# Side-chain edits to a minibinder for YgiN

The target is the bacterial quinol monooxygenase YgiN.

Target sequence: MVKVGLFVRLEARPGKEADVEAFLRDGLAVVQQELATITWYAIKLGPSTYGIFDTFADDAGRQAHLTGRVAAALMGRADELLSQVPVIEKIDILAAK

Starting binder sequence: SERERQRRAFARLLAIAADEFQDGRRVLAANPGGPGAEEKREMMREFARAYENFARVWRRRRQ

A model of the two together, with the target as the first chain:
């Protein structure tokens, strides 16, 4: 079913951790309106490190997400919230349950 | 190194943005008056603006 995904890593600026968490939690409501985004997980990887893991049926769905409102909002606030350039990895899903 | 890692991340981000922007333009050109076309144009403009602004700010801080 799902064939491709994204893995995103976000490093919060010192003092911006709660703001990054709020941004990610707020993103759920927006992404729930994206029919082609099959799964979407906002994750915490460490004290100041966050991420997103999401999956799609094909490249078209992933493209729609990458040019969608959540992606634009992230890039619009990246300088404010993040100490590093966002790392975005396009991934193939080898197996899923 | 941290600087090299960030430079690679920036280059990758720009490459992704360029690919997705070109694909979005192709989709709109193929069906410019279709359902949702105006919303997609607006989203593409917002996408482009956000990435261009981020790139400009980041280059200034790194250069």
């Amino acid at each position: 079913m799902v064939k491709v995904g994204l893995f995103v890593r976000l490093e919060a600026r010192p003092g911006k951790e709660a703001d990054v968490e709020a941004f990610l939690r707020d993103g759920l409501a927006v992404v729930q309106q994206e029919l082609a985004t099959i799964t979407w997980y906002a994750i915490k990887l460490g004290p100041s490190t966050y991420g997103i893991f999401d999956t799609f049926a094909d490249d078209a769905g992933r493209q729609a997400h990458l040019t969608g409102r959540v992606a634009a909002a992230l890039m619009g606030r990246a300088d404010e919230l993040l100490s590093q350039v966002p790392v975005i990895e396009k991934i193939d899903i080898l197996a899923a349950k | 190194s941290e600087r090299e890692r960030q430079r690679r991340a920036f280059a990758r981000l720009l490459a992704i943005a360029a690919d997705e922007f070109q694909d979005g333009r192709r989709v709109l050109a193929a069906n410019p008056g279709g359902p949702g076309a105006e919303e997609k144009r607006e989203m593409m403009r917002e996408f482009a603006r956000a990435y261009e602004n981020f790139a400009r700010v980041w280059r200034r801080r790194r250069q």

All structures and binding outcomes here are computational estimates, and none has been measured.

## Step 1: F47A

F47, on the binder's second helix, rests against target L66 and T67. The prediction classes F47A as strongly affinity-reducing. No reliable bound arrangement emerges, probably because alanine cannot cover the surface that the ring buried. The starting design remains the parent, the best design so far and the base for the next edit.

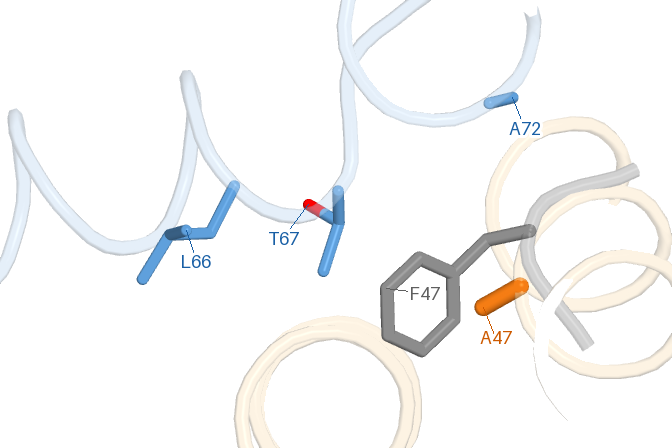
F47A laid onto the parent's pose near target L66, T67 and A72, with the old side chain gray, the new one orange and target residues blue. The close-ups each come from a single predicted structure, whose polar contacts are dashed; some don't hold up in repeat predictions, and the text doesn't count them.

## Step 2: R12K+R61E

Binder R12 forms a salt bridge with target E89, while binder R61 pairs with target D79 near the like-charged target R13. Following R12K+R61E, predicted binding is essentially unaltered, and the parent stays. K12 only grazes the target and E61 makes no lasting contact, suggesting that neither bridge is essential.

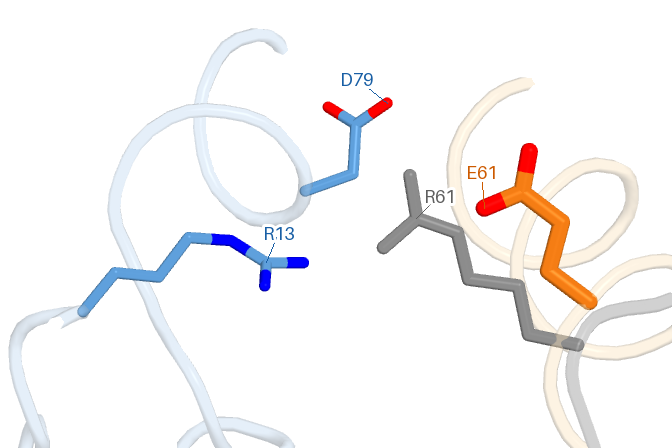
R61E beside target R13 and D79.

## Step 3: Q6M+A50Y

Binder Q6 lies against target Q84, and binder A50 against target A72 and M75. Computed affinity after Q6M+A50Y stands below the parent's. The binder's placement becomes uncertain. Tyrosine may be too bulky for alanine's space, though either edit could be responsible.

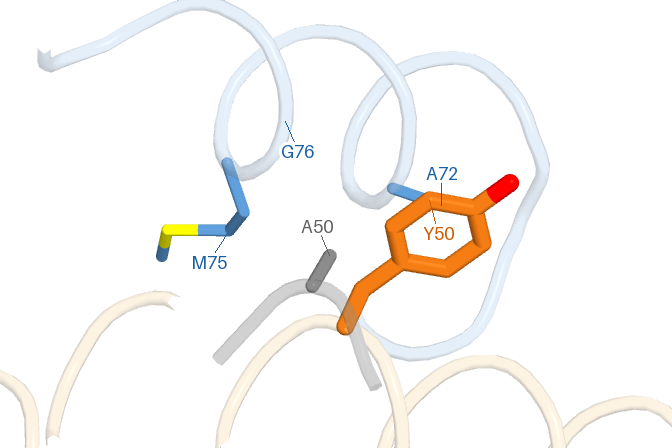
A50Y beside target A72, M75 and G76.

## Step 4: A9R+R12E

On the binder's first helix, A9 touches target V85 and R12 pairs with target E89. Versus the parent, A9R+R12E is predicted to be the weaker binder. No dependable complex results. A charge beside valine and an acid facing another acid are both plausible costs.

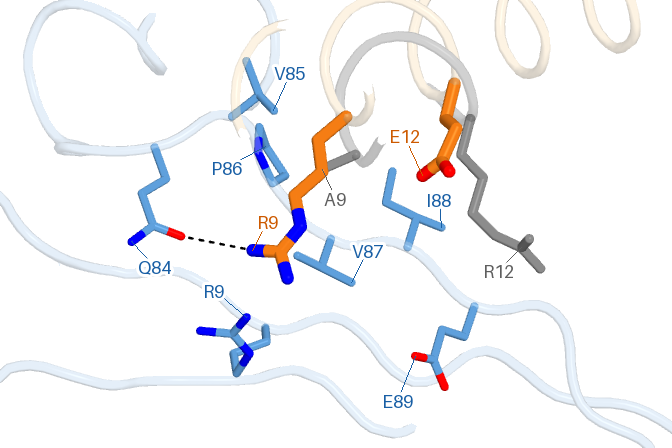
A9R+R12E with target R9 and the stretch from Q84 to E89.

## Step 5: F10L+R12Q

Binder F10 leans on target V85, and binder R12 bridges to target E89. The model classes F10L+R12Q as affinity-neutral, so it is not kept. L10 still meets target V85, while Q12 hydrogen-bonds to the backbone of target I88, perhaps making up for the lost bridge.

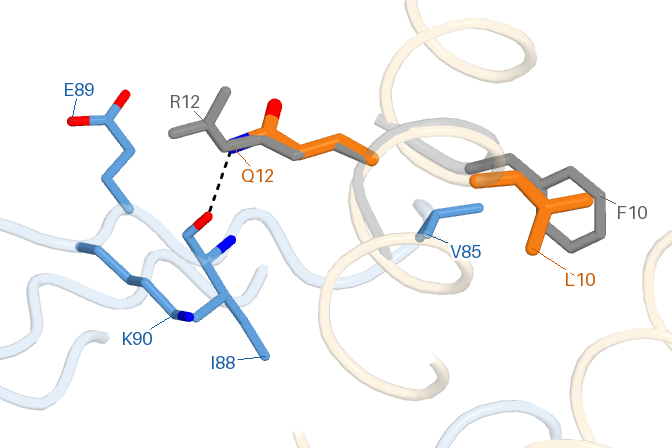
F10L+R12Q with target V85, I88, E89 and K90.

## Step 6: R12P

R12, the partner of target E89, sits within the binder's first helix. Following R12P, predicted binding is reduced. The model finds no convincing fit. Proline lacks the backbone hydrogen that a helix uses for bonding, so it likely distorts this segment.

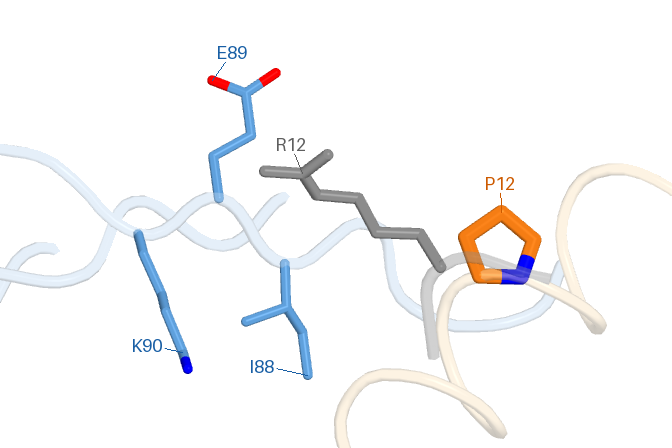
R12P near target I88, E89 and K90.

## Step 7: R12E+D23T

Binder R12 pairs with target E89, and binder D23 touches target Q63. Modelled affinity after R12E+D23T falls below the parent's, with no trustworthy placement. Both variants carrying R12E have lost ground, which hints at repulsion from target E89, although neither isolates that edit.

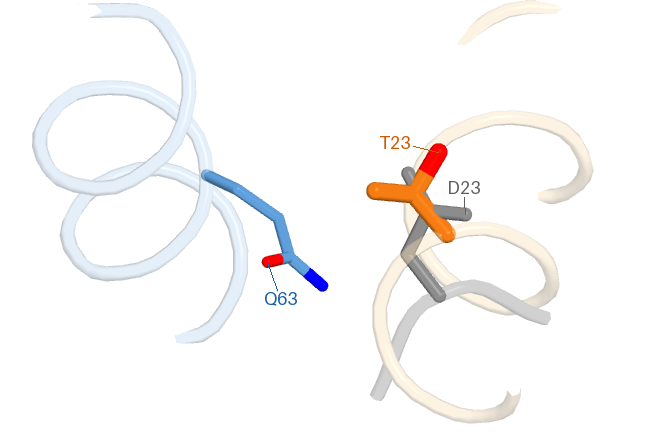
D23T beside target Q63.

## Step 8: E20A

Binder E20 contacts target Q63 and L66, with a backbone hydrogen bond to the former and a salt bridge to target K90. Versus the parent, E20A is predicted to be a far stronger binder, and it becomes the new parent.

A20 keeps the contact with target L66, while neighboring binder D19 takes up bonds to target Q63 and K90. Glutamate was probably cramped here, and alanine may let the helix settle. A residue with several attractive contacts can still be a net cost.

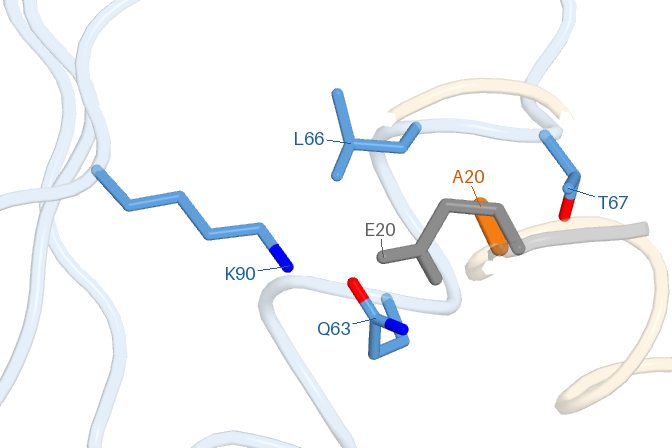
E20A among target Q63, L66, T67 and K90.

## Step 9: Q6W+R12L

In this parent, Q6 touches target Q84, and Q6 and R12 hydrogen-bond to the target backbone at V85 and I88, respectively. Q6W+R12L is computed to be strongly affinity-reducing. No clear binding mode survives. Lost backbone bonds or tryptophan's bulk could explain this.

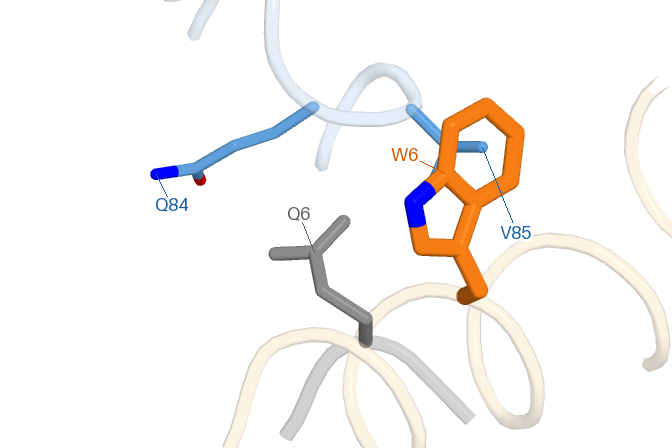
Q6W beside target Q84 and V85.

## Step 10: L13F+M43E

Binder L13 sits among target M75, V85 and I88, and binder M43 lies along target R69. Following L13F+M43E, predicted binding is enhanced, and both edits carry forward.

F13 keeps leucine's contacts and also reaches target P86, while E43 forms a salt bridge with target R69. Binder K40 gains hydrogen bonds to target A64 and T67, though binder E39 loses its bridge to target R69. Fuller hydrophobic packing and the rearranged polar contacts may both contribute.

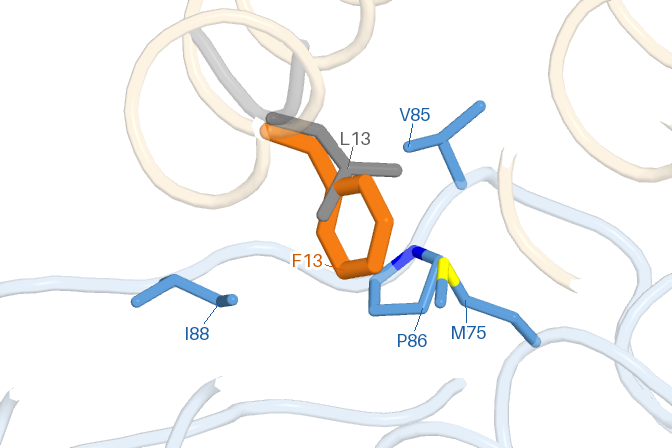
L13F among target M75, V85, P86 and I88.

## Step 11: K40R

Binder K40 hydrogen-bonds to target T67 and the backbone of target A64. Expected affinity after K40R stands level with the parent's, so lysine stays. R40 bonds to both the side chain and backbone of target T67, apparently an even trade.

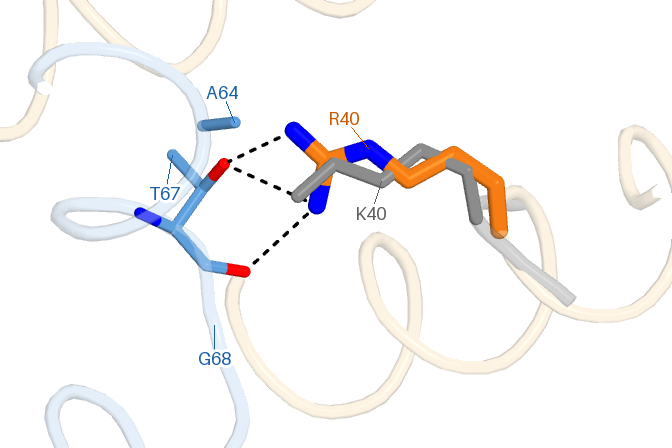
K40R near target A64, T67 and G68.

## Step 12: E39I+F54N

Binder E39 only brushes target R69, whereas binder F54 covers target M75, A78, V85 and P86. Versus the parent, E39I+F54N is modelled as a far weaker binder. I39 remains marginal, and N54 swaps the ring's packing for a hydrogen bond to the backbone of target M75. Uncovering this hydrophobic patch is a likely cost, though the edits are not tested separately.

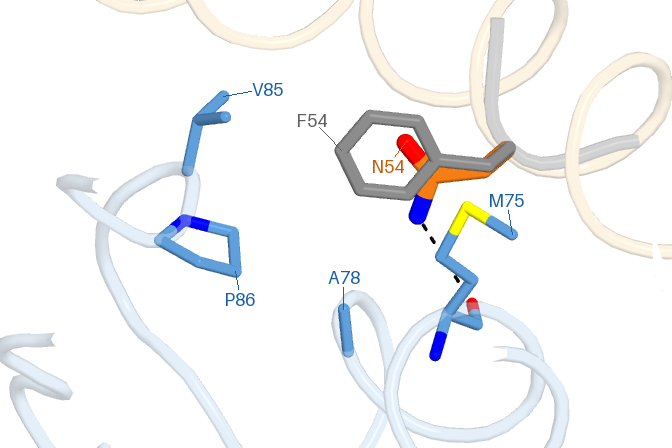
F54N among target M75, A78, V85 and P86.

## Step 13: A20H+D23L

Binder A20 touches target L66, and binder D23 touches target Q63. The prediction for A20H+D23L is a large loss of affinity. The complex is no longer well defined. Histidine may crowd position 20, and leucine may suit the polar glutamine poorly.

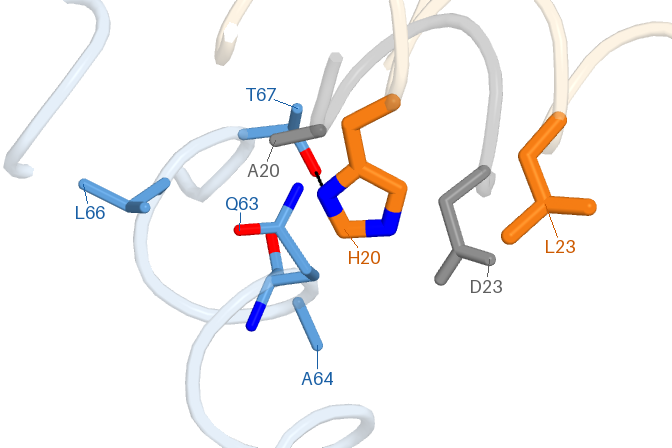
A20H+D23L with target Q63, A64, L66 and T67.

## Step 14: F10L+A17L

Binder F10 contacts target V85, while binder A17 has no consistent partner. Following F10L+A17L, computed binding is enhanced, making this the parent. L10 retains target V85, and L17 now reaches target L66 and M75. Leucine plausibly fills a hydrophobic gap at 17, although neither edit is tested alone.

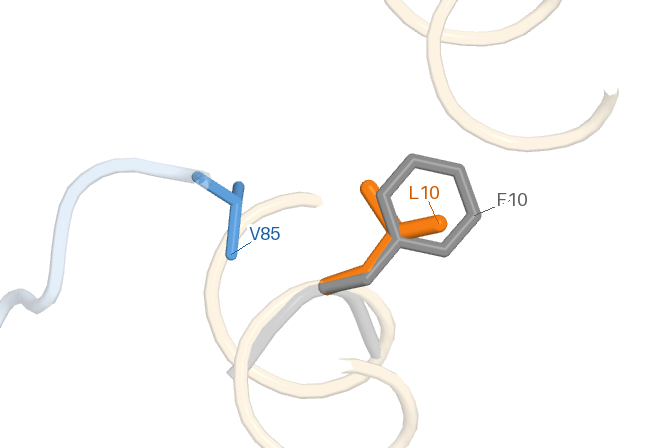
F10L beside target V85.

## Step 15: F13Y+A20L

Binder F13 nestles among target M75, V85, P86 and I88, and binder A20 meets target Q63 and L66. Predicted affinity after F13Y+A20L stands far below the parent's. Y13 loses target M75, L20 extends to target K90, and binder D19 loses its bond to target Q63. Either a hydroxyl in a nonpolar patch or extra bulk at 20 could be at fault.

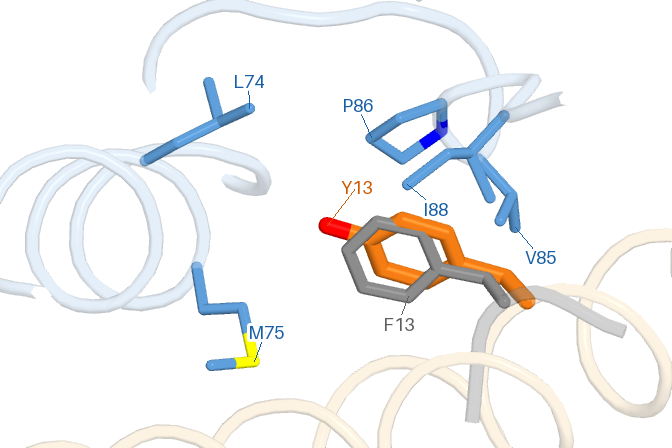
F13Y among target L74, M75, V85, P86 and I88.

## Step 16: A20L

Binder A20, against target Q63 and L66, now changes alone. Versus the parent, A20L is expected to bind far more weakly. L20 touches target L66 and K90, but binder positions 19, 20 and 23 lose contacts with target Q63, as if leucine props the helix away. This edit could account for the previous result, leaving the effect of F13Y unresolved.

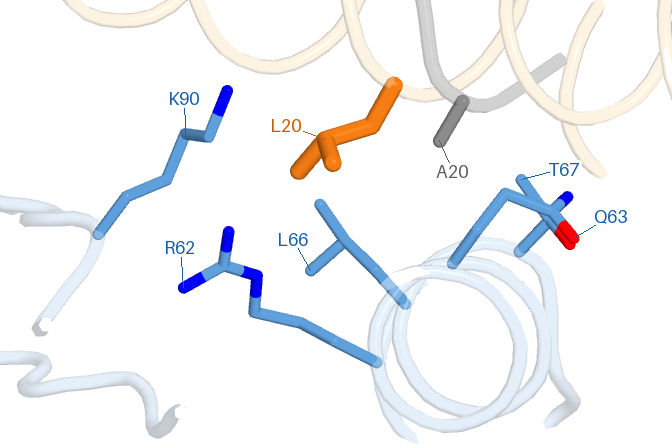
A20L among target R62, Q63, L66, T67 and K90.

## Step 17: E39R+R62L

Neither E39 nor R62, on the binder's second helix, holds a steady target contact. The model classes E39R+R62L as affinity-enhancing, and both edits are kept. L62 just grazes target V85, and R39 sits near the like-charged target R69, which gains a salt bridge from binder E42 and loses one from binder E43. These contacts do not readily explain the gain.

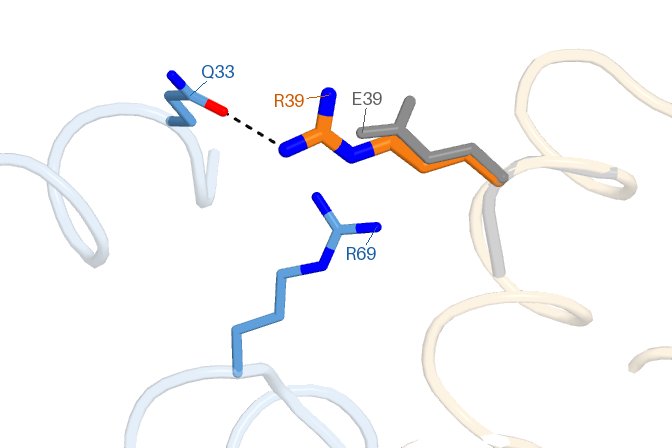
E39R near target Q33 and R69.

## Step 18: F21S+E42D

Binder F21 skims target T67, and binder E42 pairs with target R69. Following F21S+E42D, predicted binding is about unchanged, and the parent stays. S21 remains peripheral, and the shorter D42 loses the bridge, perhaps cheaply because other binder acids lie nearby.

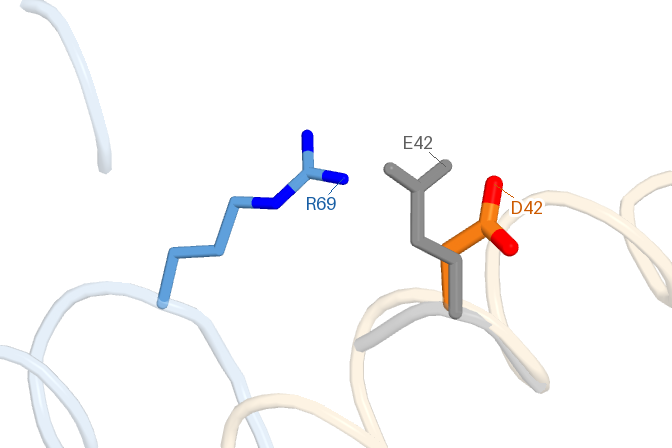
E42D beside target R69.

## Step 19: R12V+D23S

Binder R12 bonds to the backbone of target I88, and binder D23 rests on target Q63. Computed affinity after R12V+D23S is level with the parent's, so neither edit is kept. V12 scarcely reaches target I88, while S23 adds a hydrogen bond to target Q63. The effects may be small or may cancel.

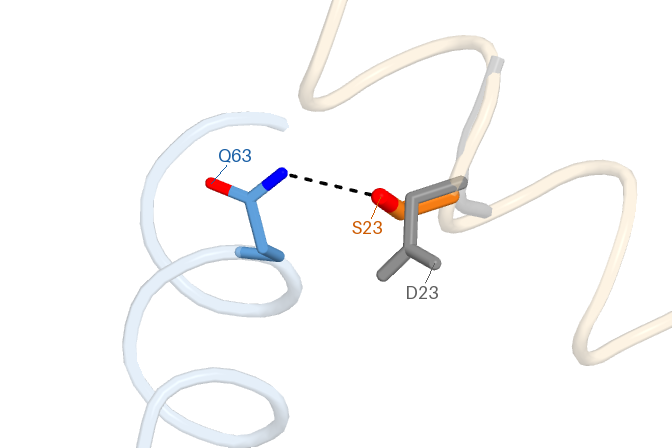
D23S beside target Q63.

## E20A+L13F+M43E+F10L+A17L+E39R+R62L

The best design is the parent from step 17, predicted to bind far more strongly than the start, with a confidently modelled interface.

Final sequence: SERERQRRALARFLAILADAFQDGRRVLAANPGGPGAERKREEMREFARAYENFARVWRRRLQ

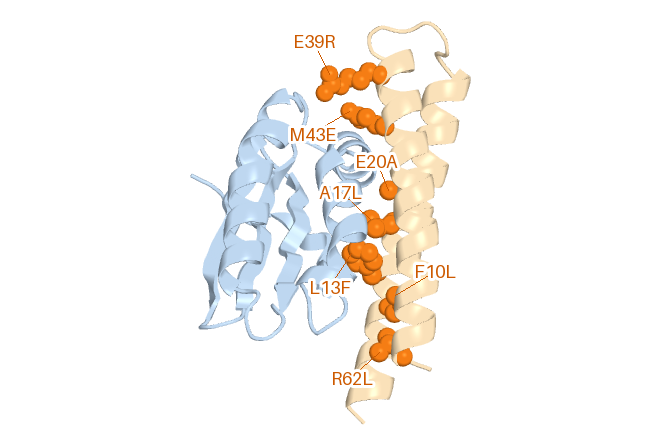
The final complex, with the target pale blue, the binder pale orange and side chains that differ from the start as orange spheres.

## What YgiN wants from a binder

The predictions favor a hydrophobic face over target L66, M75, A78, V85, P86 and I88. The best design supplies it with phenylalanines at binder positions 13, 47 and 54 and leucine at 17, supported by Y51 and W58. Of these, only F47 is tested alone. The clearest preference is for a small side chain at binder position 20, where alanine far outperforms glutamate and leucine. Position 50 may also need to stay small.

Around this core, the favored design places polar binder residues 19 and 23 at target Q63, a hydrogen-bond donor at 40 by target T67, and acids at 42, 43 and 46 near target R69. Individual salt bridges appear dispensable.

The predictions argue against bulk at binder position 20, alanine at 47 and proline at the otherwise fairly tolerant position 12. Paired edits also caution, less firmly, against an acid at 12, a small polar residue at 54 and large hydrophobic replacements for binder Q6.